# Fitting an antibody to a KTSC domain

The surface covered by this antibody Fv is mostly a set of β-strands, with a loop at one edge and a little helix at the margins. It belongs to a KTSC domain-containing protein from Chitinophaga, and it mixes arginines, histidines and acidic groups with valine and leucine. All structures and binding outcomes here are computed, not measured.

The target sequence is: MPSSVIRTYHYDALHAVLRIVFVSGAVYDYEAVPESLYEEMKKTKSKGIFFNQYIKDRFKFSRRHDPHDHA

The starting design is: VH: EVQLQQSGAELARPGASVKLSCKASGYTFTSYVMQWVKQRPGQGLEWIGAINPSTGKTRYIQNFKGKATLTADKSSSTAYMQLSSLASEDSAVYYCARFNSSPGVYGLDYWGQGTSVTVSS VL: DIVMTQSPASLSMAIGEKVTIRCITSTDVYEFVNWYQQKPGEPPKLLISENGSRAPGVPSRFSSSGYGTDFVFTIENMLSEDVADYYCLQVFEYPLTFGGGTKLEIK

Modelled complex:
Amino acid sequence: MPSSVIRTYHYDALHAVLRIVFVSGAVYDYEAVPESLYEEMKKTKSKGIFFNQYIKDRFKFSRRHDPHDHA
Amino acid sequence: EVQLQQSGAELARPGASVKLSCKASGYTFTSYVMQWVKQRPGQGLEWIGAINPSTGKTRYIQNFKGKATLTADKSSSTAYMQLSSLASEDSAVYYCARFNSSPGVYGLDYWGQGTSVTVSS
Amino acid sequence: DIVMTQSPASLSMAIGEKVTIRCITSTDVYEFVNWYQQKPGEPPKLLISENGSRAPGVPSRFSSSGYGTDFVFTIENMLSEDVADYYCLQVFEYPLTFGGGTKLEIK
């Protein structure tokens, strides 16, 4: 059930950054993600499955927000 | 030291075009997305758009699509904004500012001094 | 586009008083709000970046708190040098959007 953990996502074409917001409240920025890959993600029925197959462990990332940091 | 040096004041007639410049120094020009901001006299700040100098990619807020055109010249470390079809509402000060995407900053950390554009009837 | 509703539009405060300025966002921007100060004839200056981080050289009397959609900027013990216009900016997504600004004056 990895696909059910994504709350929302955003793509910044200027920086080629895919921002993933998880249901937990965690925010991650995935770097150097091609716009074409983002466009494919938009088309898929299960965003979490797509993320696990094509984004996770494939791109450098930074954690922008950990919900525990604000609690 | 990081500096953004903007071109001098512009006086233009309605319907004309002007091209404003923003010359960067003290940092790697192509590593930061350049932002452009408008401020009419006595009014607030209005975001216009941004350009990645490395890729040439741009983003505009809807109100400025067709009005503003952003370009960048890597060899001179200079960003440009052309304003077309000038009208009285385009009379303003225009700023360039660089976006620092480092965690803990993530904002417009350096600004140019601004360029005044006056559109006279 | 994300709408930033900043209040109040103007504020008169005496030296030593606490200044409070608020920004409400139309959607969740998490921690991604900046605060800028602009003195007459000058470009804006970054005071507080994301997650309430003060820019270098900014006095500790300036602070910001908030997460999500409700953000508060505070000046403890106002000084005459704090007379300026203040703006919030969301930096969560393009297009970037400013709040309407707050003109801060001495009473």
């Amino acid at each position: 059930m990895p696909s059910s953990v994504i709350r929302t996502y955003h793509y910044d074409a200027l920086h080629a950054v895919l921002r993933i917001v998880f249901v937990s409240g965690a925010v991650y920025d995935y770097e150097a993600v091609p716009e074409s890959l983002y466009e494919e993600m938009k088309k898929t029925k299960s965003k979490g499955i797509f993320f696990n197959q094509y984004i996770k462990d494939r791109f450098k990332f930074s954690r922008r927000h950990d919900p525990h940091d604000h609690a | 030291e990081v500096q953004l040096q903007q071109s001098g004041a512009e006086l233009a007639r309605p319907g004309a075009s002007v091209k404003l410049s923003c010359k960067a120094s003290g940092y790697t020009f192509t590593s930061y997305v350049m932002q452009w901001v408008k401020q009419r006299p006595g009014q607030g700040l209005e975001w216009i758009g941004a350009i990645n100098p490395s890729t040439g990619k741009t983003r505009y807020i809807q109100n400025f699509k067709g009005k503003a055109t952003l370009t960048a010249d890597k060899s001179s470390s200079t960003a440009y904004m052309q304003l077309s079809s000038l009208a009285s509402e385009d009379s303003a000060v225009y700023y360039c500012a660089r976006f620092n995407s480092s965690p803990g900053v993530y904002g417009l950390d350096y600004w140019g001094q601004g360029t005044s554009v006056t559109v006279s009837s | 586009d994300i709408v930033m509703t900043q209040s109040p539009a103007s504020l008169s405060m005496a030296i030593g008083e606490k200044v409070t300025i608020r920004c409400i966002t139309s959607t969740d921007v998490y921690e991604f709000v900046n605060w800028y100060q602009q003195k007459p004839g000058e470009p804006p200056k970054l005071l507080i970046s994301e997650n309430g981080s003060r820019a270098p050289g900014v006095p500790s009397r300036f602070s910001s708190s908030g997460y999500g959609t409700d953000f508060v900027f505070t000046i403890e013990n106002m000084l005459s040098e704090d007379v300026a216009d203040y703006y919030c900016l969301q930096v969560f997504e393009y297009p970037l959007t400013f709040g309407g600004g707050t003109k801060l004056e001495i009473k």

Residues are numbered sequentially along each chain, not by an antibody scheme. In the starting model, VH Val33, Asn52, Arg59 and Phe99 gather with VL Tyr94 around the target loop bearing Leu14 and His15. VH Tyr106 and VL Phe32 lie against target Arg64 and, like VL Phe92, engage target Arg19. VL Tyr30 covers target Val21 and Val27, while VL Glu31 hydrogen-bonds to target His65.

A script chooses the edits. Each candidate is made from, and compared with, the best design so far, which we call the working design.

## The Leu14 loop and the neighbouring strands

Is VL Tyr94Phe expected to increase the binder's affinity for the target? No; essentially no change is expected. This CDR-L3 tyrosine rests against target Asp12, Leu14 and His15. Phenylalanine keeps Asp12 and Leu14 but lets go of His15, while VH Pro103 settles against target Arg64. The hydroxyl seems to contribute little, and we keep the starting design.

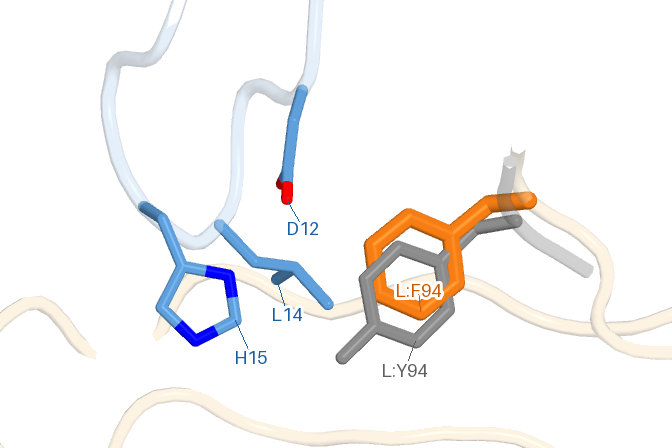
VL Tyr94Phe is shown with the old side chain in gray, the new one in orange, and target Asp12, Leu14 and His15 in blue. Dashes in these pictures mark polar contacts in a single prediction; only those that persist from model to model count as bonds in the text.

A colleague asks how the VH Ala50Gln/Thr58Lys variant compares with the working design: what would you say? It is predicted to bind far more poorly. Both CDR-H2 residues originally just graze target Leu14, and after the edits the complex can no longer be modelled reliably. Longer side chains may crowd this region, but this candidate cannot tell us which edit is responsible. Neither is kept.

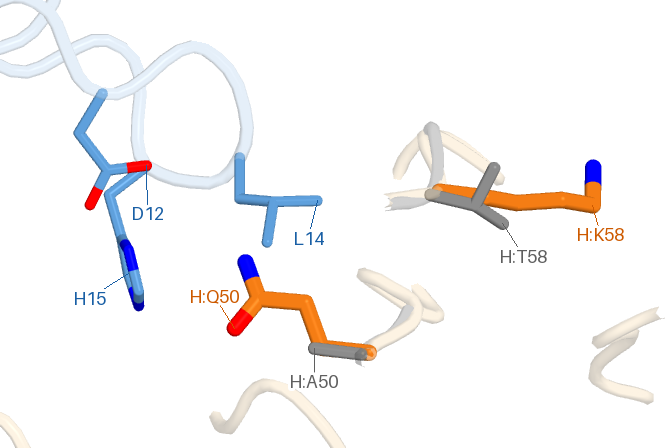
VH Ala50Gln/Thr58Lys is laid onto the earlier design's pose, beside target Asp12, Leu14 and His15.

In which direction does VH Pro103Ile push binding? Nowhere; the prediction stays about where it was. The CDR-H3 proline only brushes target Arg64, whereas isoleucine lies against it, and VH Ser101 adds a backbone hydrogen bond to the same arginine. These extra contacts bring no evident benefit, so proline stays.

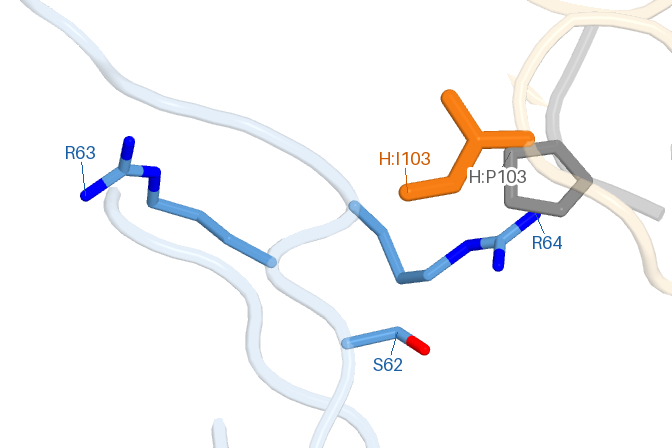
VH Pro103Ile appears with target Ser62, Arg63 and Arg64.

Is VL Glu93Asp a gain-of-affinity edit? Yes, predicted affinity improves. Glutamate at this CDR-L3 position hardly meets target His10, but aspartate rests against it and forms a hydrogen bond. The charge is unchanged, so the likely advantage is geometric: a side chain shorter by one carbon puts the carboxylate where the histidine can use it.

Elsewhere, VH Ser101 picks up target His15 as VL Tyr94 releases it, VH Pro103 meets target Arg64, and VL Tyr30 reaches target His65. This candidate becomes the working design.

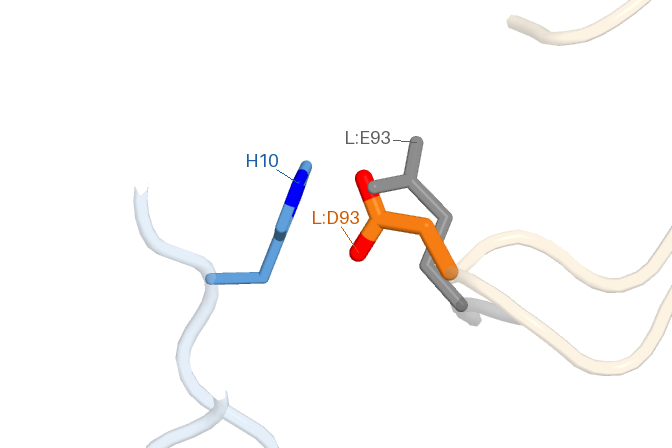
VL Glu93Asp appears beside target His10.

Would VH Ser101Phe/VL Tyr94Trp be a gain or a loss for binding? A loss, by prediction. In CDR-H3, phenylalanine keeps serine's contact with target His15 and adds Val17. In CDR-L3, tryptophan still covers target Asp12 and Leu14 and now hydrogen-bonds to Asp12. VH Pro103, however, slips off target Arg64. The larger rings may disturb the surrounding fit, though we cannot separate their effects, and both are dropped.

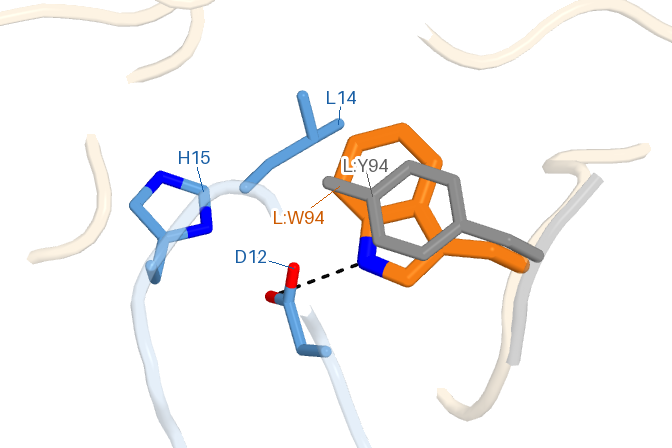
The VL Tyr94Trp edit is shown with target Asp12, Leu14 and His15.

Is VH Ser101Lys a neutral change as far as binding goes? No, it is modelled as detrimental. Lysine retains target His15, forms a salt bridge with target Glu31 and makes a backbone hydrogen bond to target Arg64. Meanwhile VH Phe99 loses target His15, VH Pro103 loses target Arg64, and VL Tyr30 loses target His65. In this setting the lost packing may outweigh the new charge pair. The working design is unchanged.

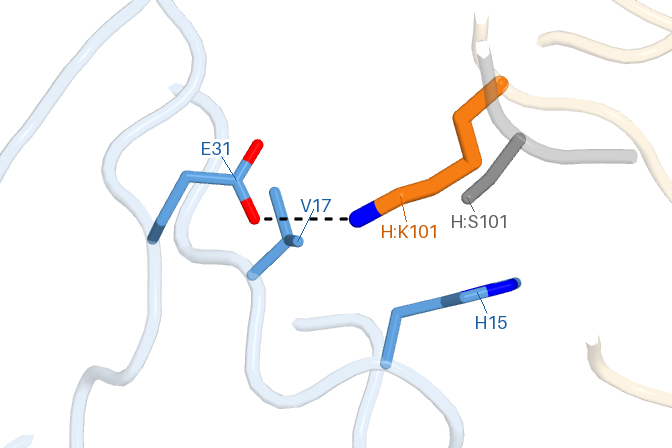
VH Ser101Lys appears with target His15, Val17 and Glu31.

With VL Asp93 now in place, is VH Pro103Ile expected to increase affinity? No; a decrease is expected. This time proline already lies against target Arg64, and isoleucine moves to Ser62 instead. VH Ser101 leaves target His15, and target His65 loses both its contact with VL Tyr30 and its hydrogen bond with VL Glu31. An edit that was neutral earlier apparently has more to disrupt here, and we set it aside.

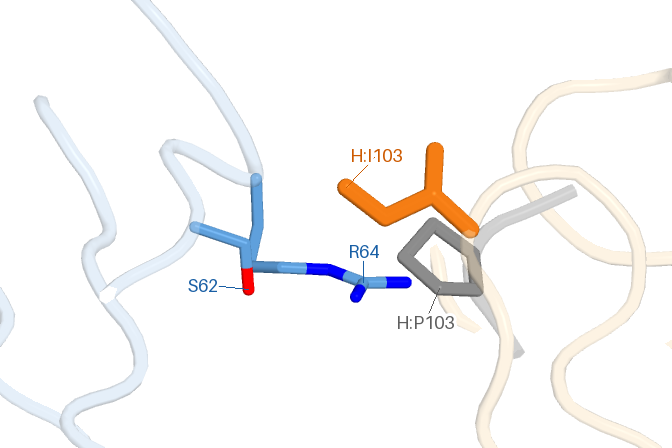
VH Pro103Ile is shown beside target Ser62 and Arg64.

Our colleague wants your opinion again: does the VH Ala50Thr variant bind more strongly or more poorly than the working design? Far more poorly, the prediction says. Alanine makes only glancing contact with target Leu14, yet threonine leaves no trustworthy pose to inspect. Both candidates that enlarge this residue have now lost a reliable pose, which suggests that there is room only for something small. Alanine stays.

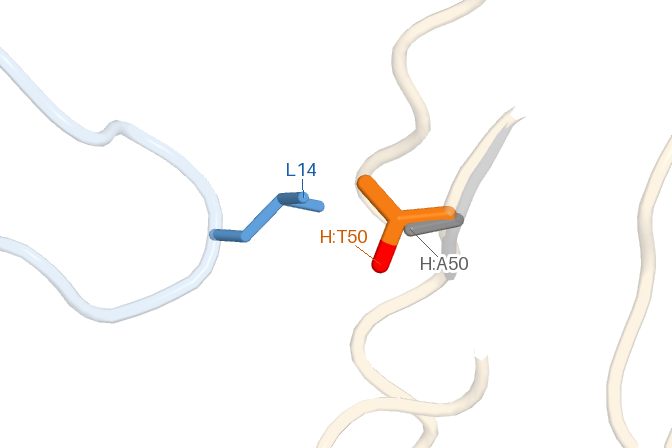
VH Ala50Thr is overlaid on the earlier design's pose, near target Leu14.

## Around target Arg19, Arg64 and His65

Which way does VH Pro103Trp/VL Glu31Thr push binding? Steeply downward, as computed. Tryptophan lies against target Arg64 just as proline does. Threonine, in CDR-L1, still touches target His65 but lacks glutamate's hydrogen bond to it. VL Phe32 gains target Val27 and VL Tyr94 regains target His15, but VH Ser101 leaves His15, VL Tyr30 leaves His65, and VL Asp93 loses its hydrogen bond to target His10. The missing polar contacts are a plausible cause, although neither edit can be blamed alone. We discard the pair.

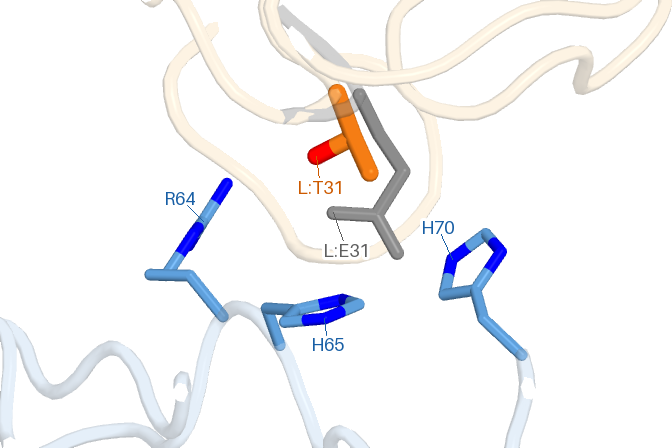
The VL Glu31Thr edit appears with target Arg64, His65 and His70.

Does VL Phe32Ile count as a gain-of-affinity edit? Yes, modelled affinity improves. The CDR-L1 phenylalanine lies against target Arg19 and Arg64; isoleucine keeps Arg64 and trades Arg19 for Val27, a natural partner for a branched hydrocarbon. VL Tyr30 gains a backbone hydrogen bond to target His65, and VL Asn51 now hydrogen-bonds to His65 and to the backbone of Arg64.

In exchange, VH Ser101 and Pro103 lose their packing on target His15 and Arg64, and VL Glu31 loses its hydrogen bond to target His65. The smaller side chain perhaps lets VL settle more snugly against this strand. We carry VL Ile32 forward alongside Asp93.

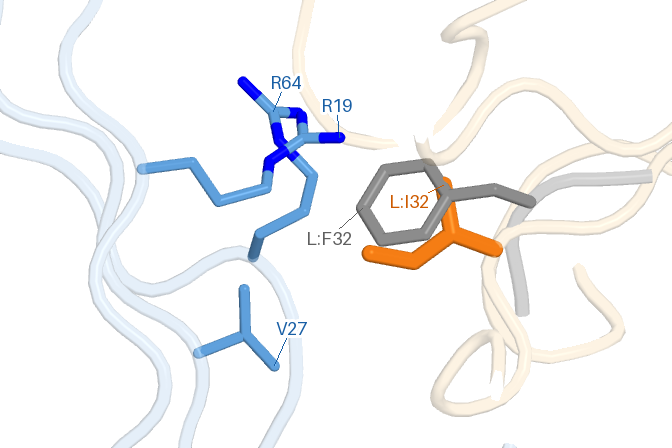
VL Phe32Ile is shown among target Arg19, Val27 and Arg64.

Would VH Met34Ile be a gain or a loss for binding? Neither one, according to the prediction. This CDR-H1 position has no lasting contact with the target before or after the edit. One hydrophobic residue seems to stand in for the other, and we retain methionine.

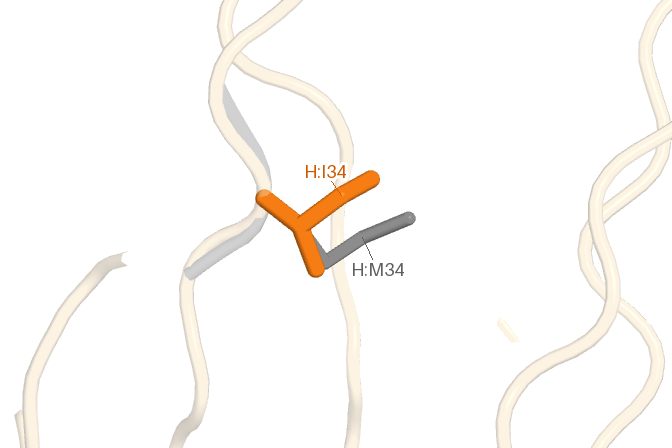
VH Met34Ile is shown with no target residue close enough to be drawn.

Is VH Ser101Lys/Pro103Ile neutral as far as binding goes? No, it is predicted to be beneficial. In the working design, both CDR-H3 residues merely skim target Arg64. Lysine now lies against target His15, forms a salt bridge with target Glu31 and makes a backbone hydrogen bond to Arg64, while isoleucine rests on target Ser62.

Each edit made these same contacts when it lowered predicted binding alone, but here nothing is lost elsewhere. VL Ile32 may have changed the fit, or the two edits may accommodate each other. Neither is tried singly on this background, so the credit belongs to the pair, and both enter the working design.

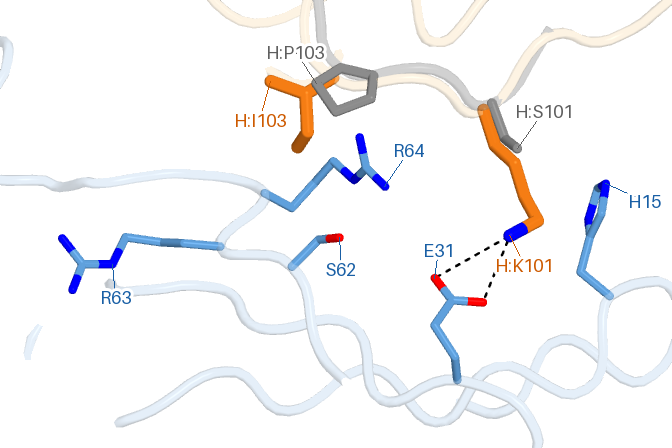
VH Ser101Lys/Pro103Ile appears with target His15, Glu31, Ser62, Arg63 and Arg64.

Should we expect VL Tyr30Leu to increase affinity? No; a large decrease is expected. By now this CDR-L1 tyrosine hydrogen-bonds to target Arg7, spreads across Val21, Val27 and His65, and makes a backbone hydrogen bond to His65. Leucine keeps only Val27, presumably because it has neither the broad ring nor the polar tip.

Hydrogen bonds from VH Lys101 to target Arg64 and from VL Glu31 to target His70 also go, as does the packing of VH Tyr106 against target Arg19. New contacts of VH Phe99 with target His15 and VL Tyr67 with target His65 evidently do not compensate. Tyrosine stays.

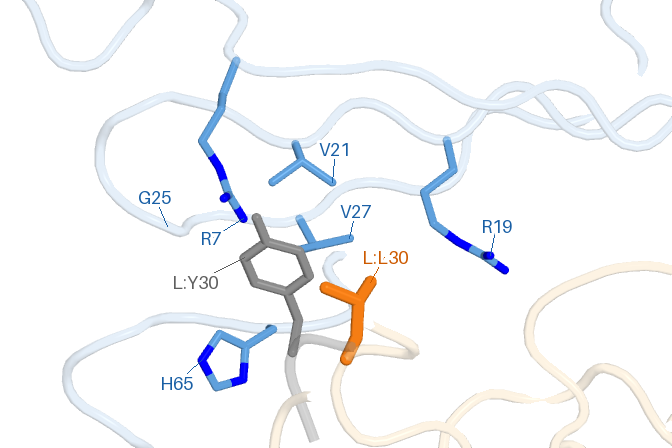
VL Tyr30Leu is shown with target Arg7, Arg19, Val21, Gly25, Val27 and His65.

What would you tell a colleague weighing the VL Glu31Asn variant against the working design? Its predicted binding is much weaker. Glutamate at this stage touches and hydrogen-bonds to target His70, and the shorter, neutral asparagine turns to His65 instead. Backbone-mediated hydrogen bonds disappear between target Arg64 and both VH Lys101 and VL Asn51, and between target His65 and VL Tyr30. VH Phe99 and VL Tyr67 again pick up target His15 and His65, respectively.

Together with the earlier threonine candidate, this suggests that glutamate's reach or charge matters more than simply bonding to a histidine. We keep it.

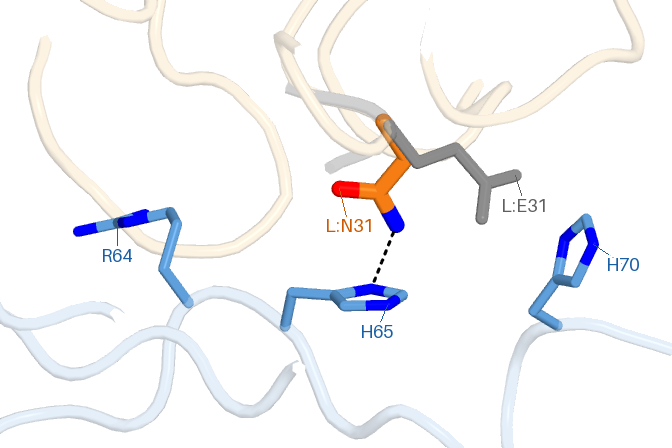
VL Glu31Asn appears beside target Arg64, His65 and His70.

In which direction does VH Tyr106Lys move binding? Sharply downward, in the prediction. This CDR-H3 tyrosine hydrogen-bonds to target Arg19 and lies against both Arg19 and Arg64. With lysine, no dependable arrangement of the complex emerges. Aromatic rings pair well with arginine's flat guanidinium group, whereas lysine would probably bring repulsion between like charges. The edit is rejected.

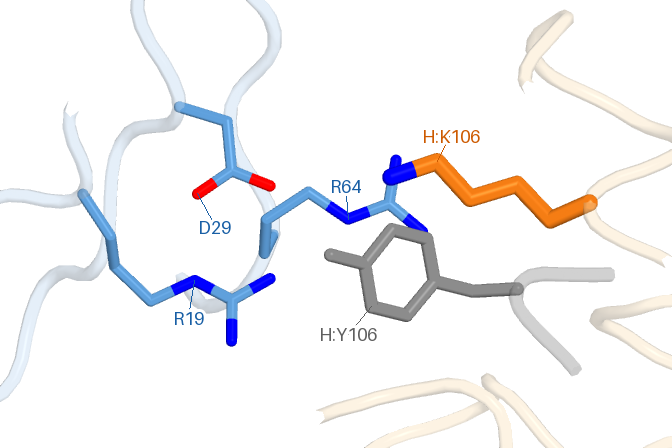
VH Tyr106Lys is shown with target Arg19, Asp29 and Arg64.

## The VH rim of the interface

Is VH Arg59Tyr a gain-of-affinity edit? No, computed affinity is about the same. The CDR-H2 arginine leans on target Leu14, while tyrosine scarcely reaches it. That particular contact appears to matter little, and arginine remains.

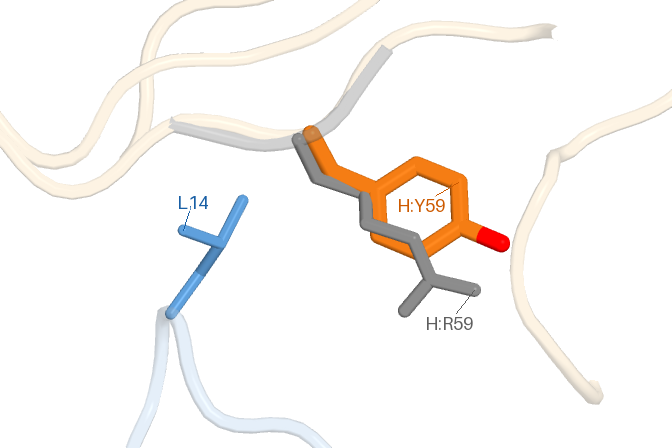
VH Arg59Tyr appears near target Leu14.

Would VH Ser102Asp bring a gain or a loss? Neither is predicted. Serine and aspartate alike sit at the fringe of target Arg64, and no salt bridge forms. VL Glu31 loses its hydrogen bond to target His70 at little apparent cost, so that bond alone is unlikely to explain the asparagine result. We keep serine in CDR-H3.

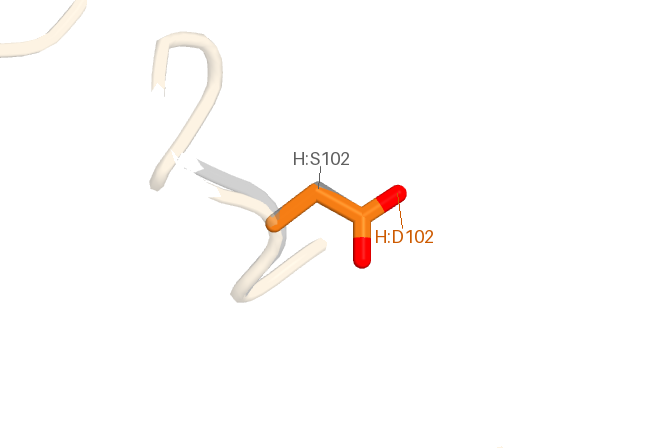
VH Ser102Asp is shown with no target residue near enough to be drawn.

Is VH Thr58Ala a neutral change for binding? Yes, it is modelled as neutral. Either side chain only grazes target Leu14, and VL Glu31 loses its packing against target His70. This tolerance fits the idea that VH position 50 caused the trouble in Ala50Gln/Thr58Lys, although alanine cannot tell us how lysine would behave. The working design stands.

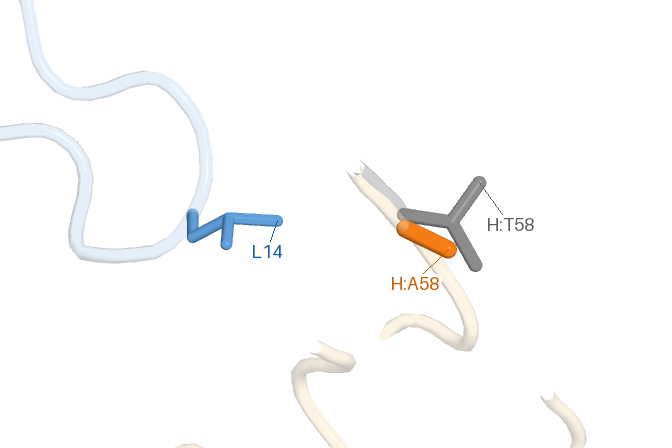
VH Thr58Ala appears beside target Leu14.

## The whole interface

The best design overall carries VH Ser101Lys/Pro103Ile and VL Phe32Ile/Glu93Asp. It is predicted to bind far better than the starting design, and its interface is modelled with confidence.

Its sequence is: VH: EVQLQQSGAELARPGASVKLSCKASGYTFTSYVMQWVKQRPGQGLEWIGAINPSTGKTRYIQNFKGKATLTADKSSSTAYMQLSSLASEDSAVYYCARFNKSIGVYGLDYWGQGTSVTVSS VL: DIVMTQSPASLSMAIGEKVTIRCITSTDVYEIVNWYQQKPGEPPKLLISENGSRAPGVPSRFSSSGYGTDFVFTIENMLSEDVADYYCLQVFDYPLTFGGGTKLEIK

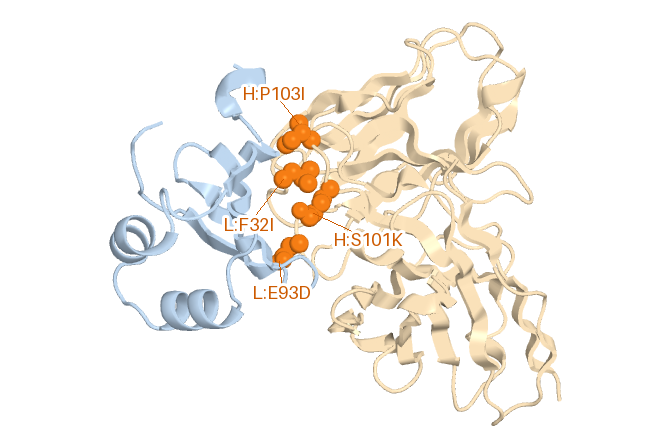
The whole final complex is shown with the target in pale blue, the binder in pale orange, and side chains that differ from the start as orange spheres.

What, then, does this target want from a binder? The predictions favor aromatic residues with polar tips over its strands: VH Tyr106 against target Arg19 and Arg64, and VL Tyr30 across target Arg7, Val21, Val27 and His65. At VL 32 they prefer the smaller, branched isoleucine to phenylalanine. Near the target's histidines they favor acids of suitable length, aspartate at VL 93 for His10 and glutamate at VL 31 near His65 and His70. With VL Ile32 present, they also favor VH Lys101 and Ile103 together, reaching target Glu31 and Ser62.

Other modelled contacts persist without being tested. These include VL Phe92 on target His10 and Arg19, VH Asn52 on the backbone of target Leu14, and salt bridges from VL Glu50 to target Arg64 and from VH Lys57 to target Glu35.

The predictions argue against enlarging VH Ala50, putting lysine at VH 106, replacing the ring at VL 30 with leucine, or making VL 31 short and neutral. They show little response to the single edits tried at VH 34, 58, 59 and 102, or to removing the hydroxyl at VL 94. Above all, they favor judging each edit within the design that will carry it, because the same new contact can accompany a predicted loss in one setting and a gain in another.